Scientist: How does a nanobody grip a site where acidic helix residues lie beside a strand and a few hydrophobic side chains? The target is a bacterial MoaD/ThiS family protein.

Target sequence: MKVKVRLFGTLGKKFPDHDPLNGFEVEIPKDAGVNDLIDQLDIPKSKIGLVSVQGCMVKADKTLKQGDYIRIYRPIFGG

Starting nanobody: DVQLVESGGGLVQPGGSLRLSCAASESISDKYSMAWYRQGPGEQRELVAVIYSSGRPLYADSVKGRFTISRDNAKNMVYLLMSNLRPEDTAVYYCNRGVFGPWGQGTQVTVSS

A model of the two together, with the target as the first chain:
Amino acid sequence: MKVKVRLFGTLGKKFPDHDPLNGFEVEIPKDAGVNDLIDQLDIPKSKIGLVSVQGCMVKADKTLKQGDYIRIYRPIFGG
Amino acid sequence: DVQLVESGGGLVQPGGSLRLSCAASESISDKYSMAWYRQGPGEQRELVAVIYSSGRPLYADSVKGRFTISRDNAKNMVYLLMSNLRPEDTAVYYCNRGVFGPWGQGTQVTVSS
Repeated sequence: MKVKVRLFGTLGKKFPDHDPLNGFEVEIPKDAGVNDLIDQLDIPKSKIGLVSVQGCMVKADKTLKQGDYIRIYRPIFGG
Repeated sequence: DVQLVESGGGLVQPGGSLRLSCAASESISDKYSMAWYRQGPGEQRELVAVIYSSGRPLYADSVKGRFTISRDNAKNMVYLLMSNLRPEDTAVYYCNRGVFGPWGQGTQVTVSS
């Protein structure tokens, strides 16, 4: 299945196909969750603050659906 | 850069089995999720299976219950055991790190009577 991922701040810099305004499309298996997505993106959990799915903040164990729009933010600690 | 080499493809009859291998040039075993993709004639590349850094596997619905992804961390190898093969499984199979990266040449699997 495919989801849209928007990475904020410097998180998106490692992905050439990531558009800062529109994000990029990511293919994940059916029944994959937020933790599975983060693992596939190879982003250290220490660099991730909040995650939203369809505009709602979620826990990392949230299961994703086809066409979900995920936003991933850096921690506000100044990192 | 990490180089990934797919092997183990071939011609097989329907109902048969094959084991694909993905050899990595560097240690990547438990640091990354690894995935198998396939592309049939005139089709878009599609995800087949992922093995996460935790060792948890997930599969596309089209192959669930027939294919098994695994890894051998000591050998820097990822495997795809394909069972009960169907003509629809005919494709070039690619392994890849995570969701992006350069694609290798792949290994051809042909399922034909």

Colleague: Polar groups that give up water need new partners, and nonpolar ones need a close fit. Every structure and binding effect here is computed, and none is measured. Numbering runs sequentially along each chain, not by an antibody scheme.

Scientist: What does Y52R do in the binder's CDR2?

Colleague: It brings a large predicted loss. Y52 lies against the target's helix at D36, D39 and Q40, and hydrogen bonds to Q40. The mutant has no reliable pose, so I can only infer that arginine's charge, though suited to aspartates, cannot replace a flat ring.

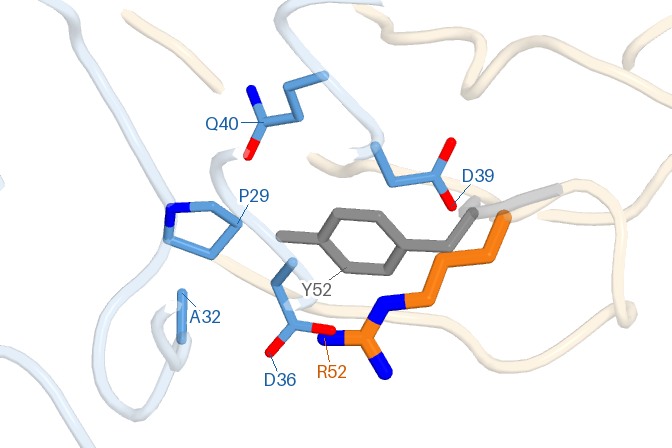
Y52R laid onto the parent's pose near target P29, A32, D36, D39 and Q40, with the old side chain gray, the new one orange and target residues blue. In every panel, a dashed line is a polar contact in that particular model; only those that persist from model to model count as bonds in the text.

Scientist: And V99Q, in CDR3?

Colleague: That is computed to be favorable. Valine touches target V26, Q40 and L41. Glutamine keeps V26 and hydrogen bonds to the backbone of E25 and E27, while binder F100 picks up L41. The amide probably satisfies exposed backbone groups on the strand, which valine's side chain cannot do. V99Q joins the parent sequence.

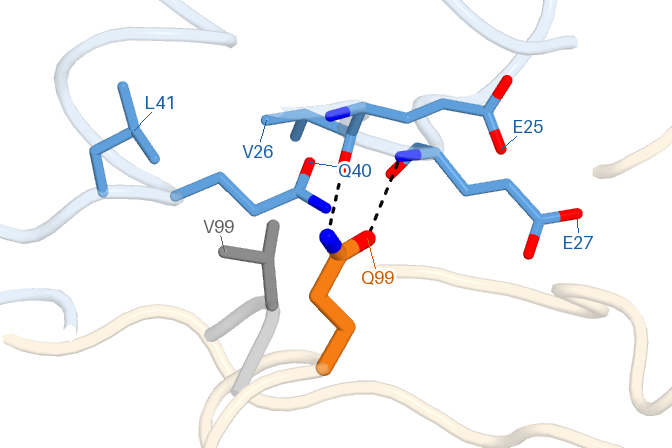
V99Q with target E25, V26, E27, Q40 and L41.

Scientist: What about L58V in CDR2?

Colleague: The mutant is a much poorer predicted binder. Leucine rests on P29 and A32 in a target loop. Valine yields no dependable pose; being shorter, it may not reach that nonpolar patch.

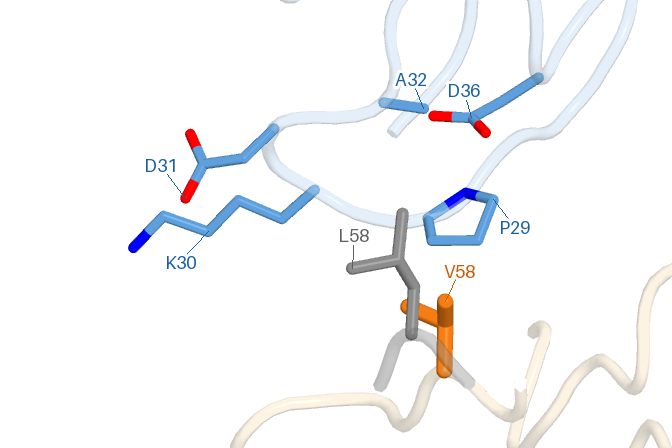
L58V beside target P29, K30, D31, A32 and D36.

Scientist: How does S53Y fare in the same binder loop?

Colleague: It is a predicted loss. Serine hydrogen bonds to target D39 through both backbone and side chain. The mutant's placement is uncertain, but a bulky ring may be unable to reproduce that close arrangement.

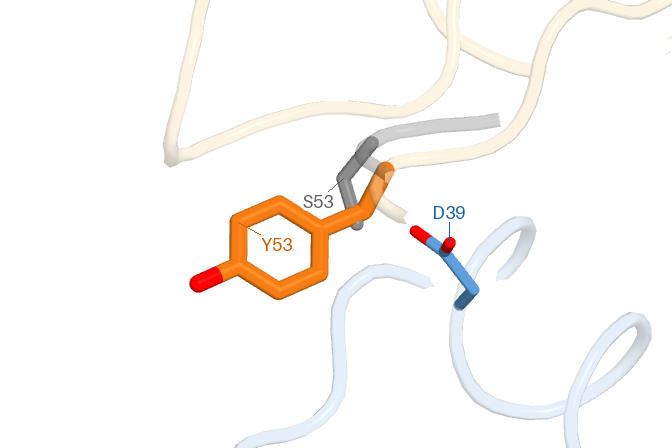
S53Y next to target D39.

Scientist: What happens with F100L in CDR3?

Colleague: It is computed to be unfavorable. Phenylalanine touches target F15, F24 and L41, whereas leucine keeps only F15. Binder S33 gains a hydrogen bond to the backbone of D39, but that apparently cannot repay the lost hydrophobic coverage.

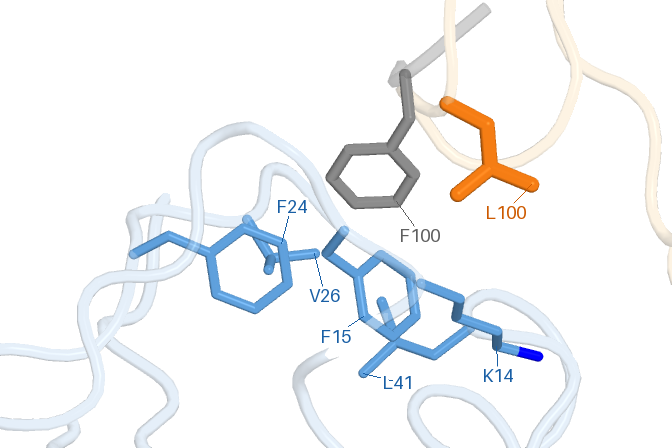
F100L with target K14, F15, F24, V26 and L41.

Scientist: And S54Y, back in CDR2?

Colleague: This one gives a predicted gain. Serine only grazes target D39, while tyrosine lies against it and hydrogen bonds to D36. Elsewhere, binder R56 bonds to the backbone of target D31, and F100 reaches V26. A long ring with a polar tip seems suited to spanning the aspartates. The parent sequence now carries V99Q and S54Y.

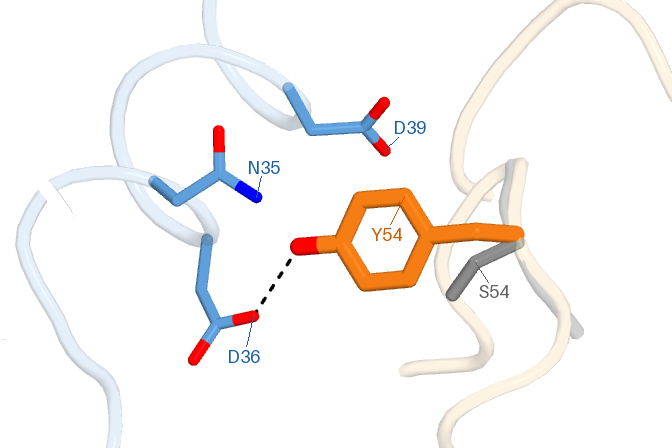
S54Y with target N35, D36 and D39.

Scientist: What does Y52R do on that background?

Colleague: Again the predicted loss is large. The parent's tyrosine contacts target D36 and D39 and bonds to Q40, while the mutant cannot be placed with confidence. The neighboring Y54 does not rescue it.

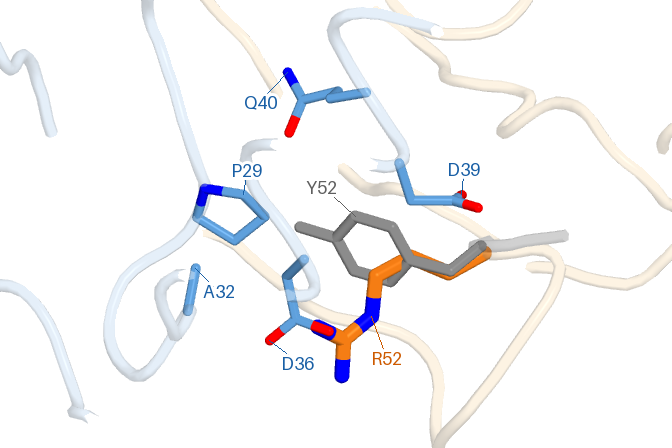
Y52R laid onto the parent's pose near target P29, A32, D36, D39 and Q40.

Scientist: How about S53H?

Colleague: It is computed to be strongly unfavorable. Histidine keeps serine's backbone and side-chain hydrogen bonds to target D39 and adds packing there, although binder F100 loses V26. Those contacts hardly explain so large an effect; the ring's bulk may strain the fit.

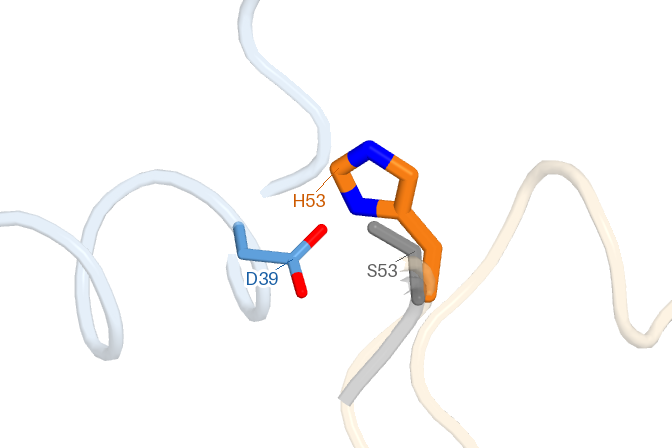
S53H beside target D39.

Scientist: And Y54H?

Colleague: That makes a far poorer predicted binder. Histidine hydrogen bonds to target D39, but gives up tyrosine's bond to D36 and its packing against D39. F100 also slips off V26. The shorter side chain probably cannot span both aspartates.

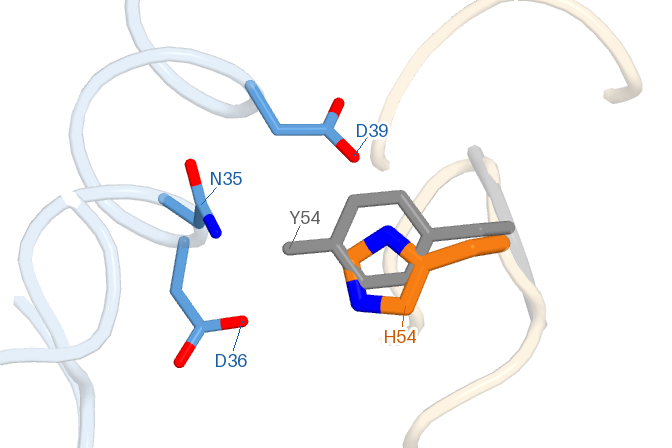
Y54H with target N35, D36 and D39.

Scientist: What comes of S53D?

Colleague: A large predicted loss. No reliable pose emerges, but aspartate would put a negative charge where serine hydrogen bonds to target D39, so repulsion is a plausible cause.

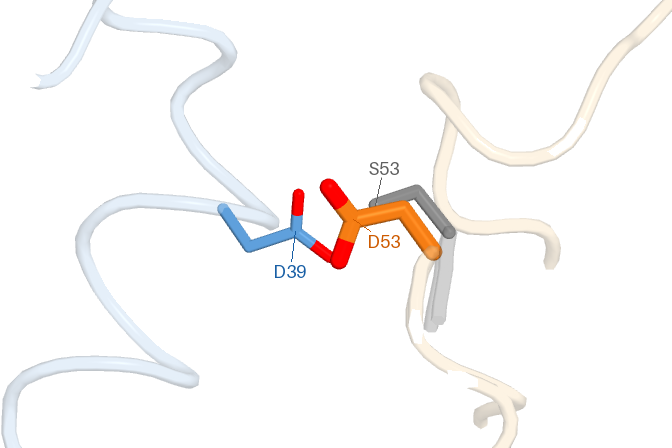
S53D next to target D39.

Scientist: What about P57I, also in CDR2?

Colleague: The mutant is a better predicted binder. Neither proline nor isoleucine touches the target steadily, yet in CDR3, G98 gains a backbone hydrogen bond to target Q40, and F100 meets Q40 too. Removing proline's backbone constraint may let the binder settle differently, though the contacts do not establish how. P57I joins V99Q and S54Y in the parent sequence.

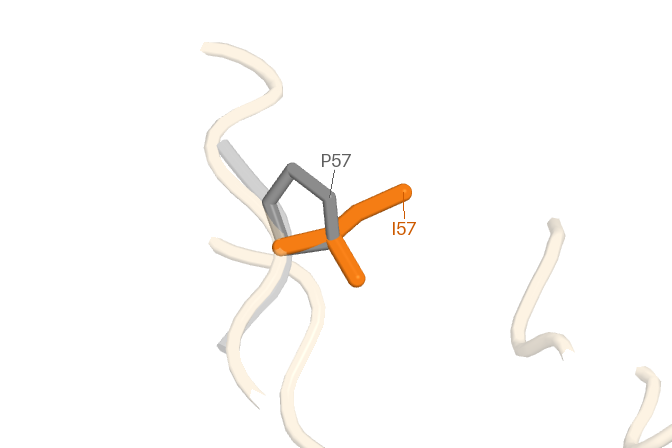
P57I, with no target residue close enough to be drawn.

Scientist: How does Y52M do?

Colleague: It is computed to be highly unfavorable. Methionine keeps tyrosine's contacts with target D36 and D39 and adds Q40. Binder S33, V50 and Y54 also gain contacts, with D39, Q40 and the N35 backbone respectively. However, G98 and F100 both lose Q40. Perhaps a flexible chain holds the helix in place less well than a ring, even as new contacts appear.

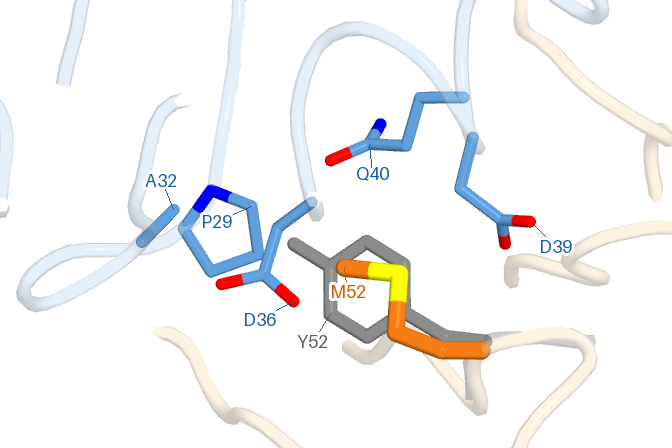
Y52M with target P29, A32, D36, D39 and Q40.

Scientist: And Y32A, in CDR1?

Colleague: Predicted binding is essentially unchanged. Alanine gives up tyrosine's contact with target D42, while binder R97 forms a salt bridge to that aspartate, possibly compensating. The parent sequence keeps Y32.

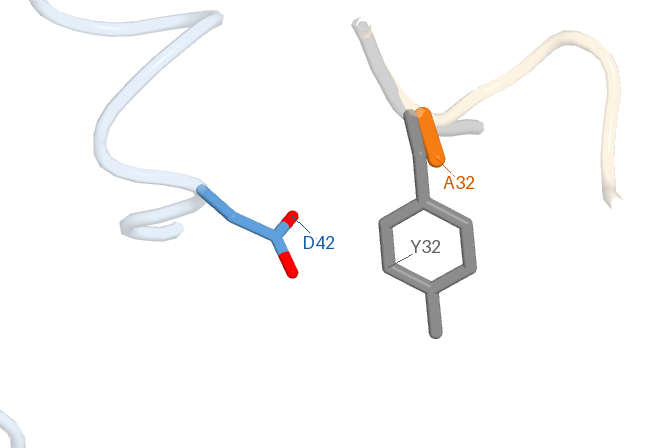
Y32A near target D42.

Scientist: What does Y52F do?

Colleague: It comes out as a predicted loss, milder than with methionine or arginine. Phenylalanine retains target D36 and D39 and adds P29, but G98 and F100 again lose Q40. I infer that both ring and hydroxyl matter, although Y52 shows no steady hydrogen bond in this parent, leaving the hydroxyl's role unclear.

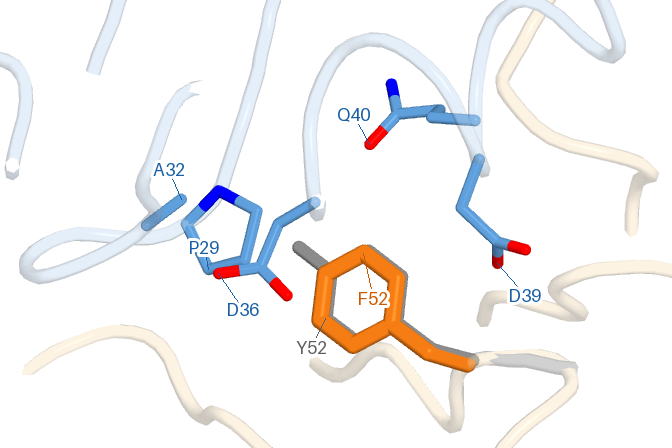
Y52F with target P29, A32, D36, D39 and Q40.

Scientist: What if Y54S restores the starting residue?

Colleague: The reversal is computed to be unfavorable. Here tyrosine bonds to both the backbone and side chain of target D36 and leans on D39. Serine offers only a backbone hydrogen bond to D39. As with histidine, reaching D36 seems to be what is missing.

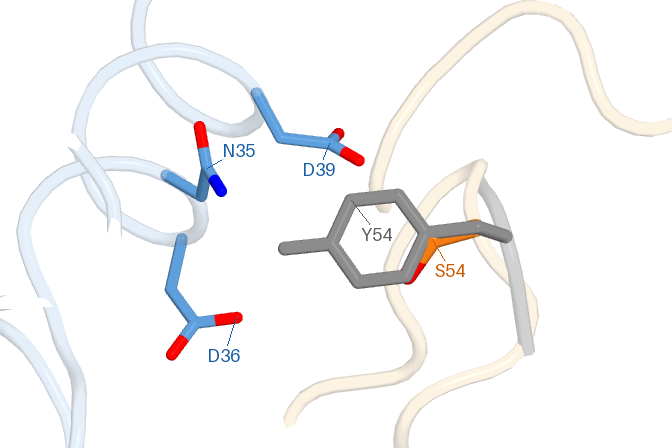
Y54S with target N35, D36 and D39.

Scientist: And G98D in CDR3?

Colleague: That mutant is a poorer predicted binder. Glycine's backbone bond to target Q40 gives way to a glancing contact. Binder V50 and Y52 pick up Q40, but Q99 loses its bond to the E25 backbone, and F100 loses V26 and Q40. An added side chain, charged at that, probably unsettles the loop.

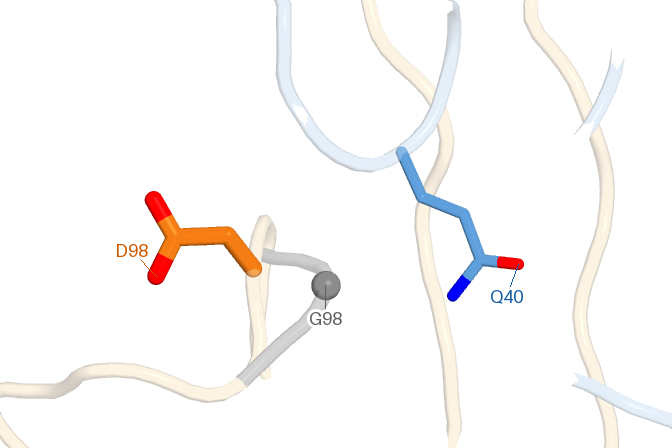
G98D beside target Q40.

Scientist: How does S53Y fare in the present parent sequence?

Colleague: It brings a large predicted loss. Tyrosine keeps the backbone bond to target D39 but loses serine's side-chain bond, and neighboring Y54 loses its bond to the D36 backbone. Bulk here seems to disturb the adjacent residue as well.

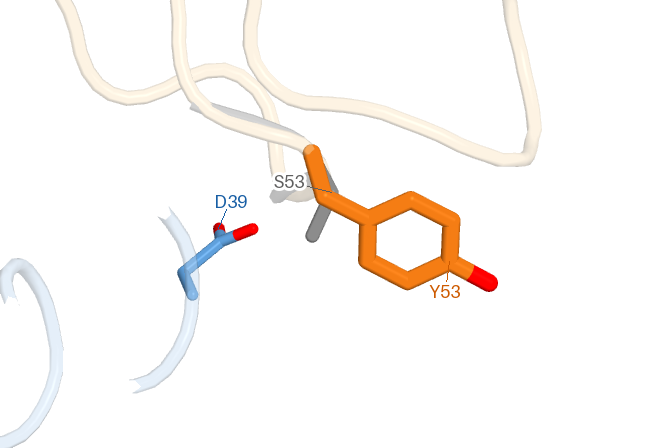
S53Y next to target D39.

Scientist: Which design is best overall?

Colleague: The one carrying S54Y, P57I and V99Q. It is a far better predicted binder than the start, and its interface is modelled with confidence.

Its sequence is: DVQLVESGGGLVQPGGSLRLSCAASESISDKYSMAWYRQGPGEQRELVAVIYSYGRILYADSVKGRFTISRDNAKNMVYLLMSNLRPEDTAVYYCNRGQFGPWGQGTQVTVSS

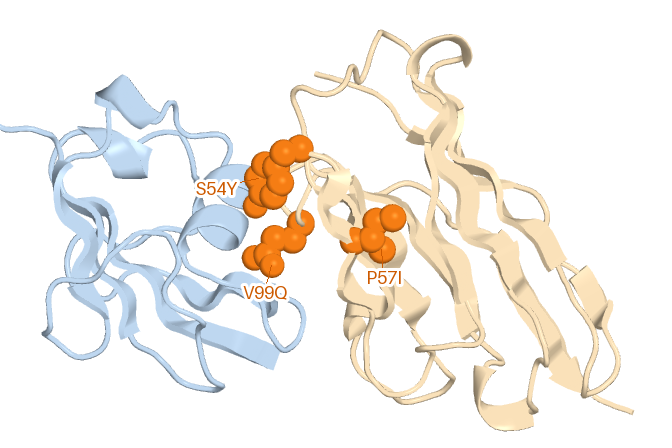
The final complex, with the target pale blue, the binder pale orange and the side chains that differ from the start as orange spheres.

Scientist: So what does this target want from a binder?

Colleague: Against the acidic helix, the predictions favor tyrosine at binder position 52, a small neutral serine at 53 bonding to D39, and tyrosine at 54 reaching D36. At the target's loop they favor leucine at 58 over P29 and A32, and isoleucine over proline at the noncontacting position 57. In CDR3, they favor glycine at 98 by Q40, glutamine at 99 for the strand backbone, and phenylalanine at 100 across F15, F24, V26 and L41.

Binder L47 and V50 also cover P29, and R56 and D61 form salt bridges with target D36 and K30, but those positions are untested. Position 32 tolerates alanine. The predictions argue against replacing tyrosine at 52, even with a complementary charge, against rings or negative charge at 53, against aspartate at 98, and against shorter side chains at 54, 58 and 100.